# An antibody Fv against a DUF1330 domain protein

The target is a DUF1330 domain-containing protein from Alphaproteobacteria.

Target sequence: MAAYVIIMREESIQDQEALAEYMRRAMESPFNPKMKILAFYGASETTEGKAPDGVVIMEFPTMEDAKEWYDSPHYREARKFRHKAAPNRDIFVEGFVMPTA

Starting Fv, with heavy (HC) and light (LC) chains each numbered sequentially: VH: EVQLVESGGGLVQPGGSLRLSCAASEFTFGLLLMSWVRQAPGKGLEWVSVIYNNGNTAYADSVKGRFTISRDNSKNTLYLQMNSLRAEDTGVYYCARDFGMIPLYWGQGTLVTVSS VL: DIQMTQSPSSLSASVGDRVTITCQASQDISNKLNWYQQKPGKAPKLLIFDASALYTGVPSRFSASGSGTDFTFTISSLQPEDIATYYCHQTRNPPRTFGQGTRLEIK

Co-folded model of the target and the binder:
């Protein structure tokens, strides 16, 4: 069953050096053939609740695959800089199979 | 440090074909798109094509139907197959590794010349 | 397609001058605009992303602002090494288009 990783940047960037370091490390991350990026800080509209500053949505084949990536040595170090750059909410969501009619 | 090296440029007649390659010096993938950007002599930058992490592609209207972007992850290589070449396709072709939609690491470019 | 219009297309200024370049999008692009510097014979270099954020190692004399359709790029005190062509670049929608460029020269 597919798993989704949702990264919500809650506030605007507060530490631009940390963001730049995250970008550098992300460009040097090992390839992960299981990751599919569905949205990456695209334009968004919030119709209810507090608007996030930006949203990333990723899909993985399983929850285990998503967690393995998230806690991989390279990403574990890189995400520290993303978290330092701005408040973030990182969410793992289990997918579902659409019922057949 | 990731280095990108383009190759495969050269002189070709209108209507001809050419395949560009972009080799990365190290394995690096994260939140990645890879793209081609070209620059006609003495002119500005023009986005050509992008390939997404999931394999989806997009093209500028000026090249759609004629150019095909692809990659071989086992060789750490990006390709641009250019068919039905026209004089206006002349220029330096850069490959880039994008952070999301932002081209961040660029190669030094390879020259494509389309003339009789 | 989103058209990006830079002004001016070229300019000359003296060392120490404040230099301003503008970029106008044909439709709202929020803050999804980047600024690149390209020196002759070289690949472009990212200076500023998301309208106002300085990339790693970019000197503080560079700054930028704007959102929506109107964007401004500023060099507060021009240095000799700033001779280059400058491009704005929108990443709101494919095709991700560049401005025509602004060639900057020293008087």
């Amino acid at each position: 069953m597919a798993a989704y990783v949702i990264i919500m940047r809650e506030e605007s960037i507060q530490d631009q050096e940390a963001l730049a370091e995250y970008m550098r490390r992300a460009m040097e991350s090992p390839f992960n053939p299981k990751m599919k990026i569905l949205a990456f800080y695209g334009a968004s509209e919030t119709t209810e609740g507090k608007a996030p500053d930006g949203v990333v949505i990723m899909e993985f084949p399983t929850m285990e695959d998503a967690k393995e990536w998230y806690d991989s040595p390279h990403y574990r170090e890189a995400r520290k800089f993303r978290h330092k750059a701005a408040p973030n909410r990182d969410i793992f969501v289990e997918g579902f199979v659409m019922p057949t009619a | 440090e990731v280095q990108l090296v383009e190759s495969g440029g050269g002189l070709v007649q209108p209507g001809g074909s050419l395949r560009l390659s972009c080799a990365a010096s190290e394995f690096t993938f994260g939140l990645l798109l890879m793209s081609w950007v070209r620059q006609a002599p003495g002119k500005g930058l023009e986005w050509v094509s992008v390939i997404y992490n999931n394999g989806n592609t997009a093209y500028a209207d000026s090249v759609k139907g004629r150019f095909t972007i692809s990659r071989d992850n086992s060789k750490n290589t990006l390709y641009l197959q250019m068919n039905s070449l026209r004089a206006e396709d002349t220029g330096v072709y850069y490959c880039a590794r994008d952070f999301g939609m932002i081209p961040l690491y660029w190669g030094q470019g390879t020259l494509v010349t389309v003339s009789s | 397609d989103i058209q990006m219009t830079q002004s001016p297309s070229s300019l000359s200024a003296s060392v120490g001058d404040r230099v301003t370049i503008t970029c106008q999008a044909s439709q709202d692009i929020s803050n999804k605009l980047n600024w690149y510097q390209q020196k002759p014979g070289k690949a472009p270099k990212l200076l500023i992303f998301d309208a106002s954020a300085l990339y790693t190692g970019v000197p503080s004399r560079f700054s930028a602002s704007g959102s929506g359709t109107d964007f401004t790029f500023t060099i507060s005190s021009l240095q000799p090494e700033d001779i280059a062509t400058y491009y704005c670049h929108q990443t709101r929608n494919p095709p991700r288009t560049f401005g025509q460029g602004t060639r900057l020269e020293i008087k």

All structures and binding effects here are computed inferences, not measurements.

## The CDR loops around target M27

The first variant is HC L32M with LC L54P. HC L32 in CDR-H1 rests on target M27, and LC L54 in CDR-L2 grazes target Q16. Against the starting design, its predicted binding is judged equivalent. The methionine keeps the M27 contact, apparently an even hydrophobic trade, and the proline stays peripheral. The start remains the incumbent, the design each variant is built from until one improves on it.

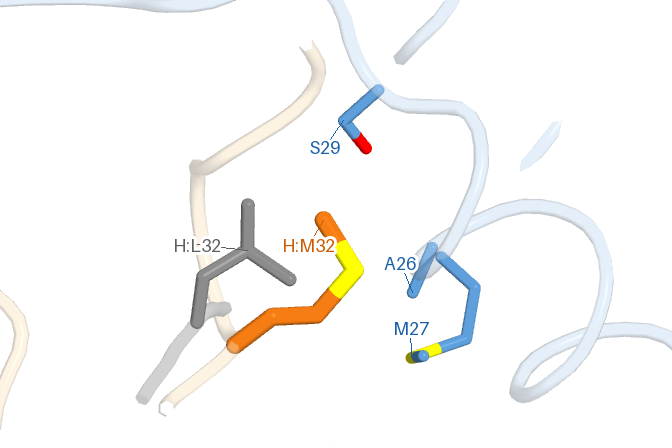
HC L32M near target A26, M27 and S29, with the old side chain gray, the new one orange and target residues blue. Each close-up shows one of several predicted models, with close polar atoms joined by dashes; some don't hold up in repeat predictions, and the text doesn't count them.

Next comes HC N54Y/F99M with LC L54T. HC F99 in CDR-H3 lies against target Y22, M23, A26, M27 and F40, while HC N54 and LC L54 skim target K36 and Q16. I read the prediction as a large loss for binding. No reliable pose emerges, perhaps because flexible methionine cannot replace a flat ring on that hydrophobic patch.

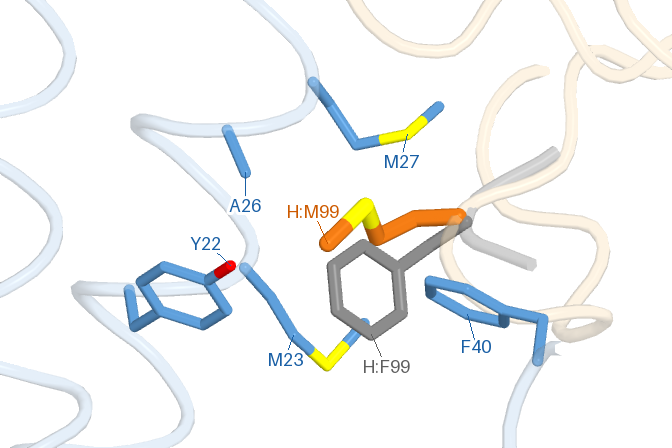
HC F99M with target Y22, M23, M27 and F40.

In HC F27L/L104I, F27 in CDR-H1 starts without a steady partner, and L104 in CDR-H3 leans on target M27. The pair confers no real change in predicted binding. L27 brushes target F31, I104 still covers M27, and HC N53 gains a hydrogen bond to the target M35 backbone. Similar hydrophobic side chains seem tolerated here.

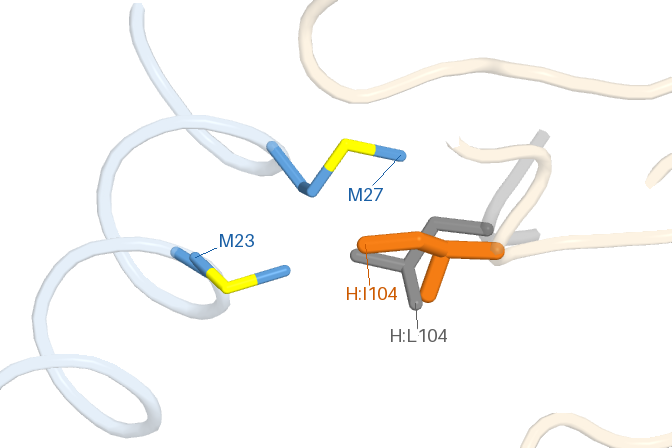
HC L104I beside target M23 and M27.

HC N54D/G100R with LC A53Y replaces residues that only graze target K36, F40 and Q16, respectively. Predicted affinity turns out far lower, and the complex cannot be placed with confidence. Arginine beside HC F99 or tyrosine in CDR-L2 may be too bulky, but neither is tested alone.

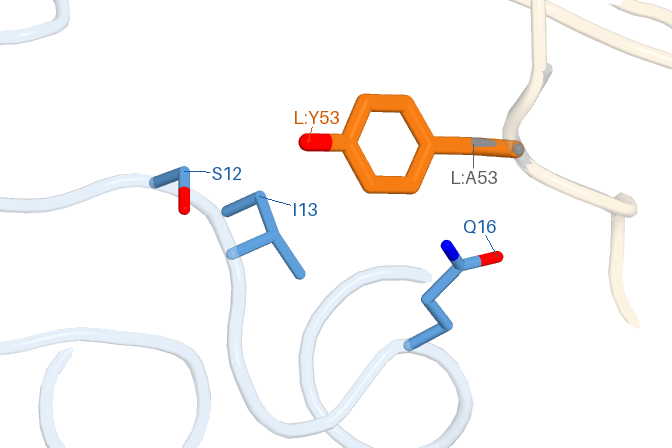
LC A53Y, laid onto the earlier pose, near target S12, I13 and Q16.

## CDR-L2 and the neighboring heavy-chain loops

LC A53I/Y55W alters two CDR-L2 residues: A53 skims target Q16, and Y55 sits on target M23. Its modelled binding is judged better, and it becomes the incumbent. I53 now presses on Q16, and W55 spans target A20, M23 and R24. The broader indole plausibly covers more of the helix face, though either change may contribute.

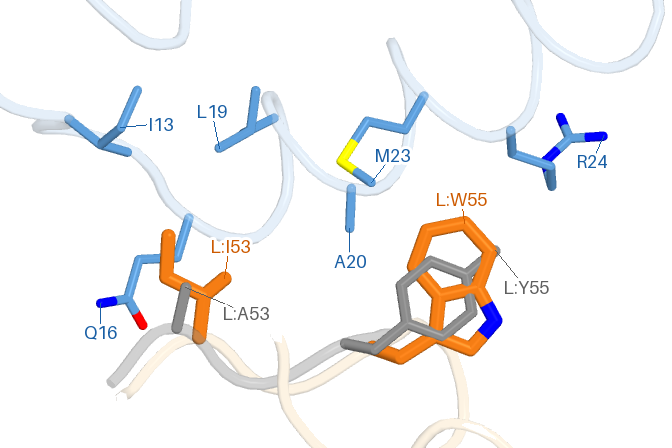
LC A53I/Y55W against target Q16, A20, M23 and R24.

HC N53R/F99I changes N53, which meets target I37 from CDR-H2, and the ring on the target patch around M23 and F40. As I see it, this is a severe predicted loss. No dependable pose is found. Branched isoleucine may cover the patch poorly, and the long, charged arginine may not fit beside I37.

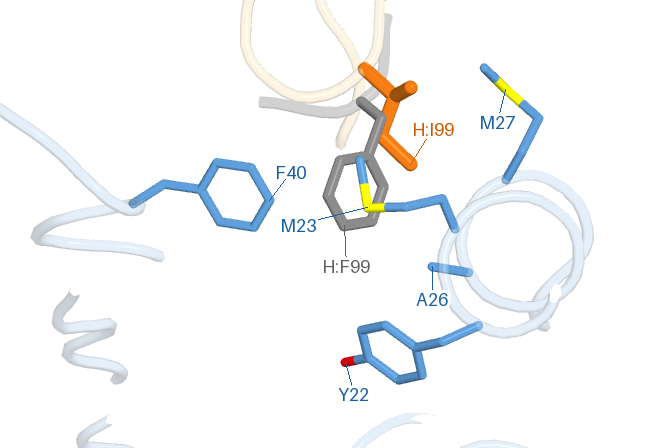
HC F99I with target Y22, M23, M27 and F40.

HC N53S/F99Y with LC F49M revisits both positions and adds a framework residue lying on target L19, A20 and M23. The set leaves expected binding about where it was. Y99 holds target M23, M27 and F40, M49 keeps only M23, and S53 grazes target F31. LC K32 gains a hydrogen bond to the target Y41 backbone, while CDR-L2 loses some packing. Retaining a ring at HC 99 probably preserves the core.

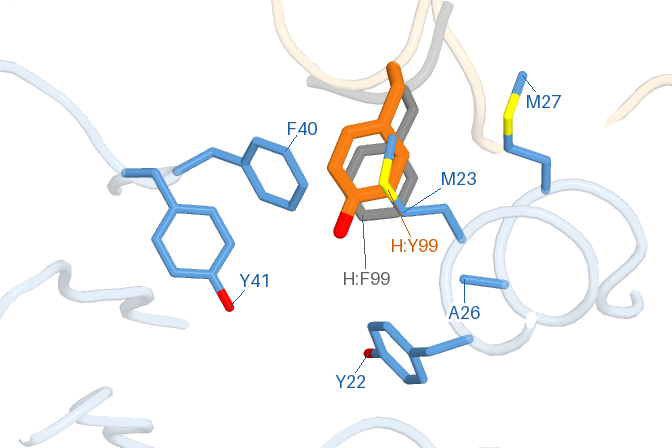
HC F99Y among target M23, M27, F40 and Y41.

HC F27K with LC I53A replaces a ring that brushes target E28 and restores alanine against target Q16. Predicted affinity comes out higher, making this the incumbent. K27 lies against target F31, presumably through its hydrocarbon stem, and HC N53 hydrogen-bonds to the target I37 backbone. A53 still meets Q16, which suggests that isoleucine's bulk is unnecessary.

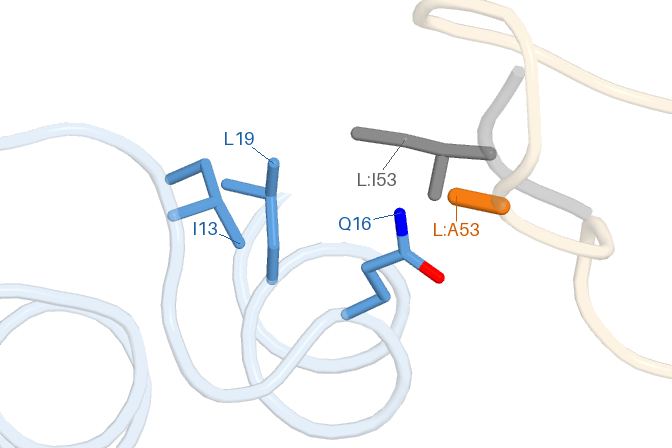
LC I53A near target I13, Q16 and L19.

In HC K27F/D98E with LC W55F, the outgoing K27 contacts target F31, D98 skims target M27, and W55 covers target A20, M23 and R24. Computed binding is judged far worse than the incumbent's. F27 and E98 find no steady partner, and F55 only grazes M23. Both recently gained contact areas shrink, which likely explains the drop.

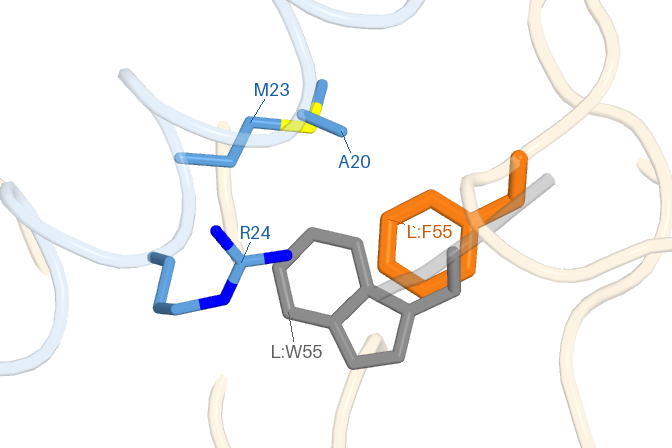
LC W55F beside target A20, M23 and R24.

## CDR-H1, CDR-H3 and the hydrophobic patch

HC F29M is paired with LC S52T. F29 nestles among target A26, M27, M35, I37 and F40 and makes a backbone hydrogen bond with target S29; LC S52 hydrogen-bonds to target Q16. I take the prediction as a loss for binding. T52 keeps its bond, but M29 merely brushes target F31, and HC N53 loses its bond to I37. The ring probably anchors CDR-H1.

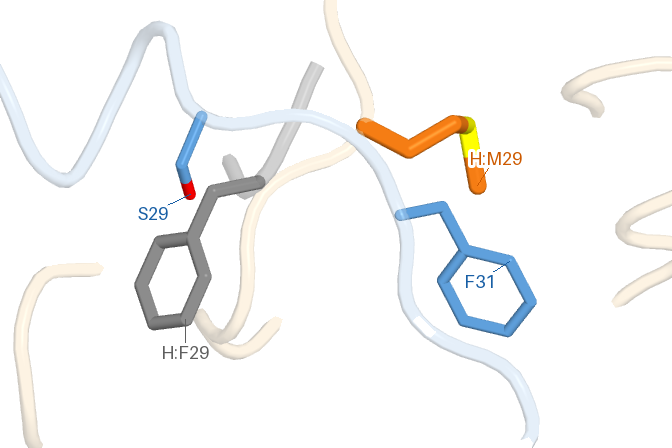
HC F29M, with the old binder laid onto the new pose, near target S29 and F31.

HC L32Y/N54A/F99V follows. L32 now touches target F31 and I37, N54 touches target K36, and F99 fills the patch. The combination confers sharply diminished predicted binding, with no credible pose. Valine is probably too small for the patch, although tyrosine could also crowd CDR-H1.

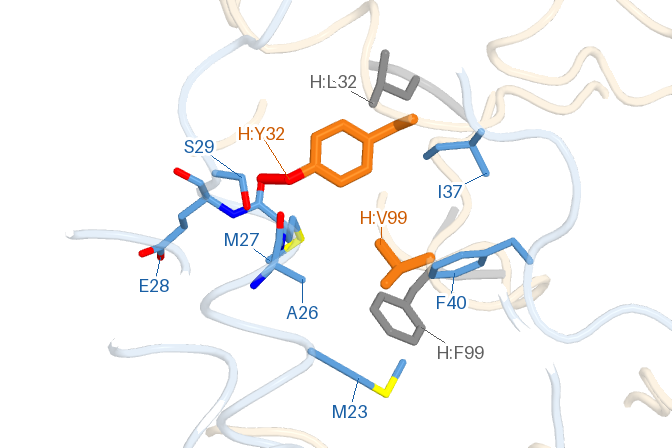
HC L32Y/F99V with target M23, M27, I37 and F40.

HC L32N/R97N/F99W changes that same leucine and phenylalanine, plus a CDR-H3 arginine that skims target M27. Predicted affinity turns out far higher, and this variant becomes the incumbent. W99 covers target Y22, M23, M27, F40 and Y41 and adds A26, while N32 and N97 keep their predecessors' contacts. New hydrogen bonds join HC K27 to target F31, backbone to backbone, and HC Y105 to target E28. A larger ring plausibly fills the patch better, but the three changes cannot be separated.

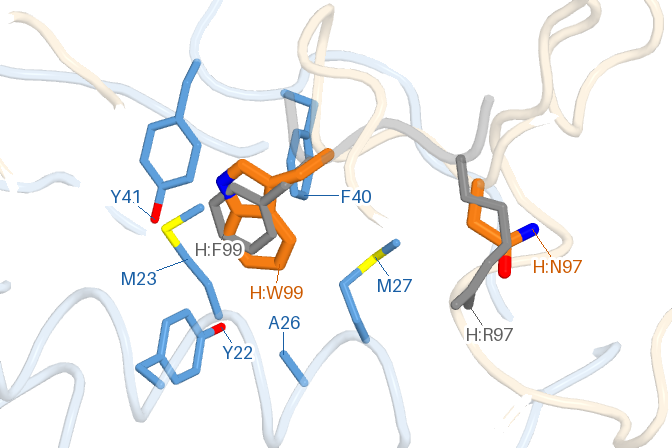
HC R97N/F99W with target Y22, M23, A26, M27, F40 and Y41.

In HC T28H with LC D50W, T28 starts out hydrogen-bonded to the target M27 backbone and resting on target E28, while D50 grazes target L19. Modelled binding is judged far worse. W50 reaches target R9, L19 and Y41, but H28 makes only glancing contacts, HC K27 loses its backbone bond, and HC F29 leaves target I37 and F40. The added packing apparently cannot repay a loosened CDR-H1.

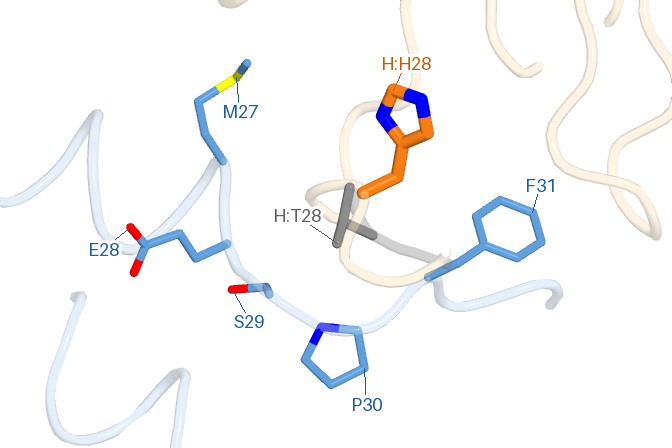
HC T28H along target M27 to F31.

HC W99L/L104R replaces the indole on the patch and the leucine on target M27. To my eye, the prediction is a heavy loss for binding. No trustworthy pose remains. Leucine lacks the ring's breadth, and arginine brings charge to a hydrophobic contact; either could be responsible.

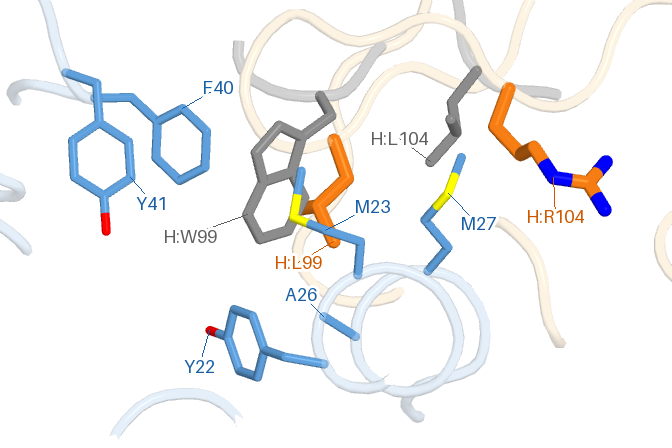
HC W99L/L104R with target Y22, M23, M27 and F40.

## The target helix and the loop beyond it

HC D98S joins LC F49L/T56I. D98 skims target M27, F49 covers target L19, A20 and M23, and T56 meets target A20 and R24. Together they confer diminished predicted binding. S98 stays marginal and I56 keeps its partners, but L49 gives up A20. LC S52 and W55 also lose target Q16 and R24, respectively, so the light chain may sit less snugly on the helix.

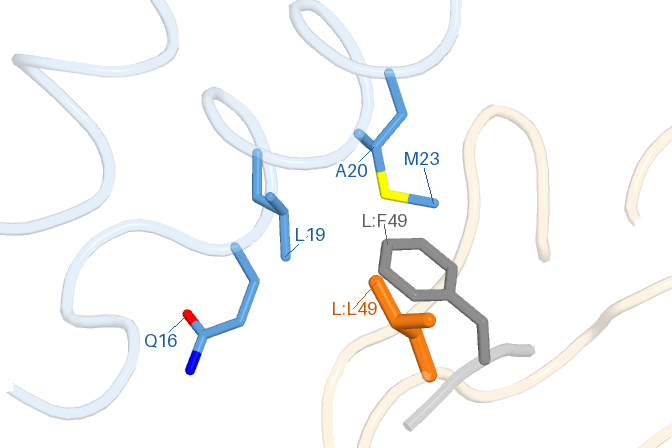
LC F49L near target L19, A20 and M23.

HC T28S/Y105D with LC R92K alters T28, bonded to the target M27 backbone; Y105, which lies on target M27 and hydrogen-bonds to E28; and R92, which grazes target A43. Expected affinity turns out far lower. K92 stays peripheral, while S28 and D105 only brush M27. Aspartate may be repelled by E28, and serine lacks threonine's methyl group for packing.

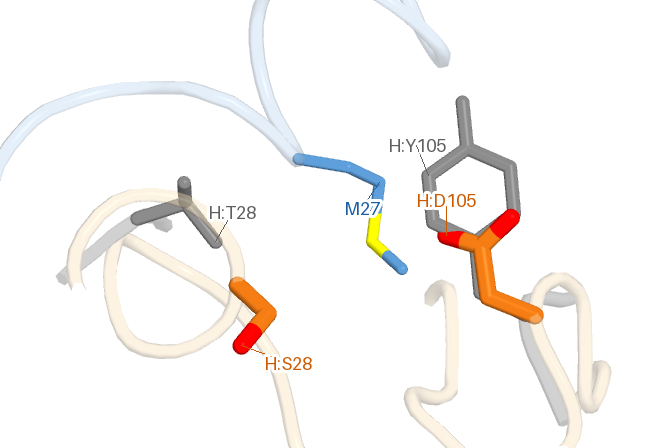
HC T28S/Y105D, with the old binder laid onto the new pose, at target M27.

HC F29M/L104G changes the CDR-H1 ring beside target M35, I37 and F40, and the leucine on target M27. Its computed binding is judged far worse. M29 keeps the backbone bond to target S29 but shifts toward target F31 and N32, and G104 scarcely reaches M27. Although HC I102 and LC W55 pick up M27, two hydrophobic supports seem too much to lose.

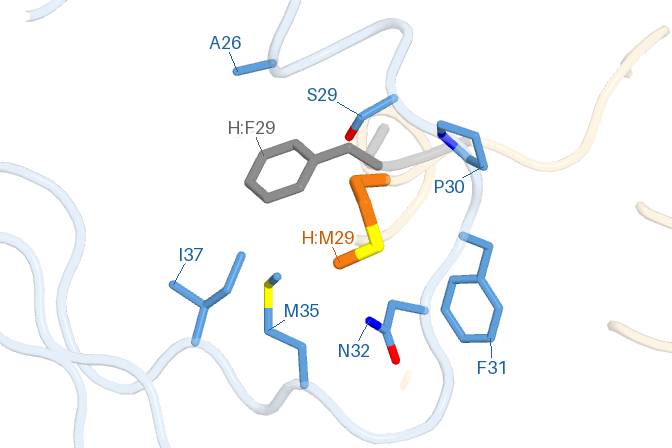
HC F29M near target S29, F31, N32 and I37.

In HC G30I/N53I/N97V, G30 initially hydrogen-bonds to the target M27 backbone, N53 bonds to the target M35 and I37 backbone, and N97 skims M27. I read this as a large predicted loss. I30 and V97 lie against M27 and I53 against I37, but those hydrogen bonds vanish, along with the ones from HC K27 and T28. Hydrophobic bulk seems a poor substitute where the target offers backbone.

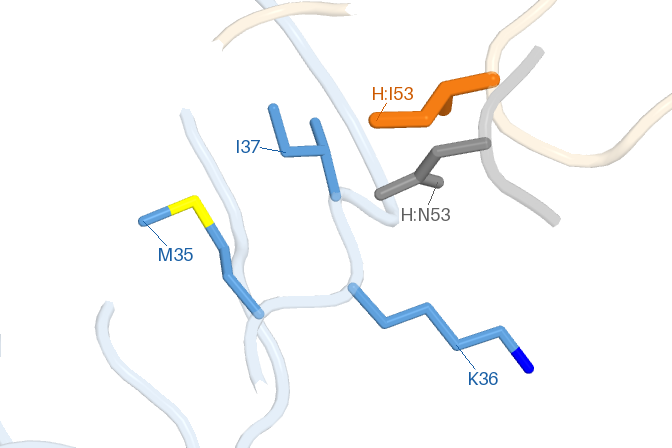
HC N53I beside target M35, K36 and I37.

## The whole interface

The best design carries HC F27K/L32N/R97N/F99W and LC Y55W. It has a confidently modelled interface and is predicted to bind far better than the start.

Final sequence: VH: EVQLVESGGGLVQPGGSLRLSCAASEKTFGLNLMSWVRQAPGKGLEWVSVIYNNGNTAYADSVKGRFTISRDNSKNTLYLQMNSLRAEDTGVYYCANDWGMIPLYWGQGTLVTVSS VL: DIQMTQSPSSLSASVGDRVTITCQASQDISNKLNWYQQKPGKAPKLLIFDASALWTGVPSRFSASGSGTDFTFTISSLQPEDIATYYCHQTRNPPRTFGQGTRLEIK

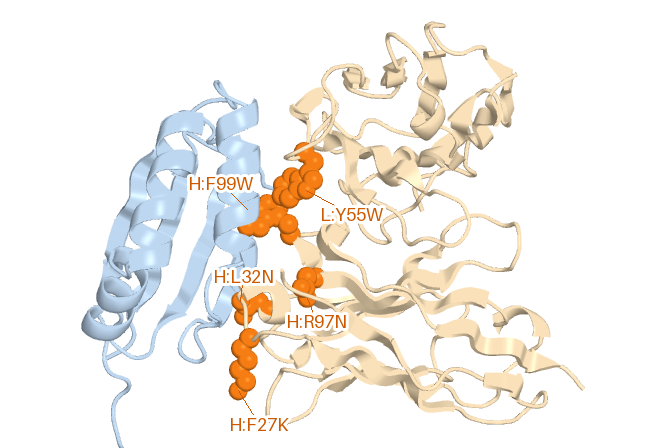
The final complex, with the target pale blue, the binder pale orange and side chains that differ from the start as orange spheres.

The predictions favor aromatic side chains at three sites: tryptophan at HC 99 on the target patch around Y22, M23, M27 and F40; phenylalanine at HC 29 against target M35, I37 and F40; and tryptophan at LC 55 along the target helix. LC F49 and a leucine or isoleucine at HC 104 supply supporting hydrophobic contacts.

Around this core, they favor preserving hydrogen bonds from HC K27, T28, G30 and N53 to the target backbone, from HC Y105 to target E28, and from LC S52 to target Q16.

They disfavor a nonaromatic residue at HC 99, since every such variant loses its pose, as well as methionine at HC 29, extra bulk at HC 28 or 30, and charge at HC 104 or 105. Because every variant combines changes, these preferences remain inferences, strongest where a pattern recurs.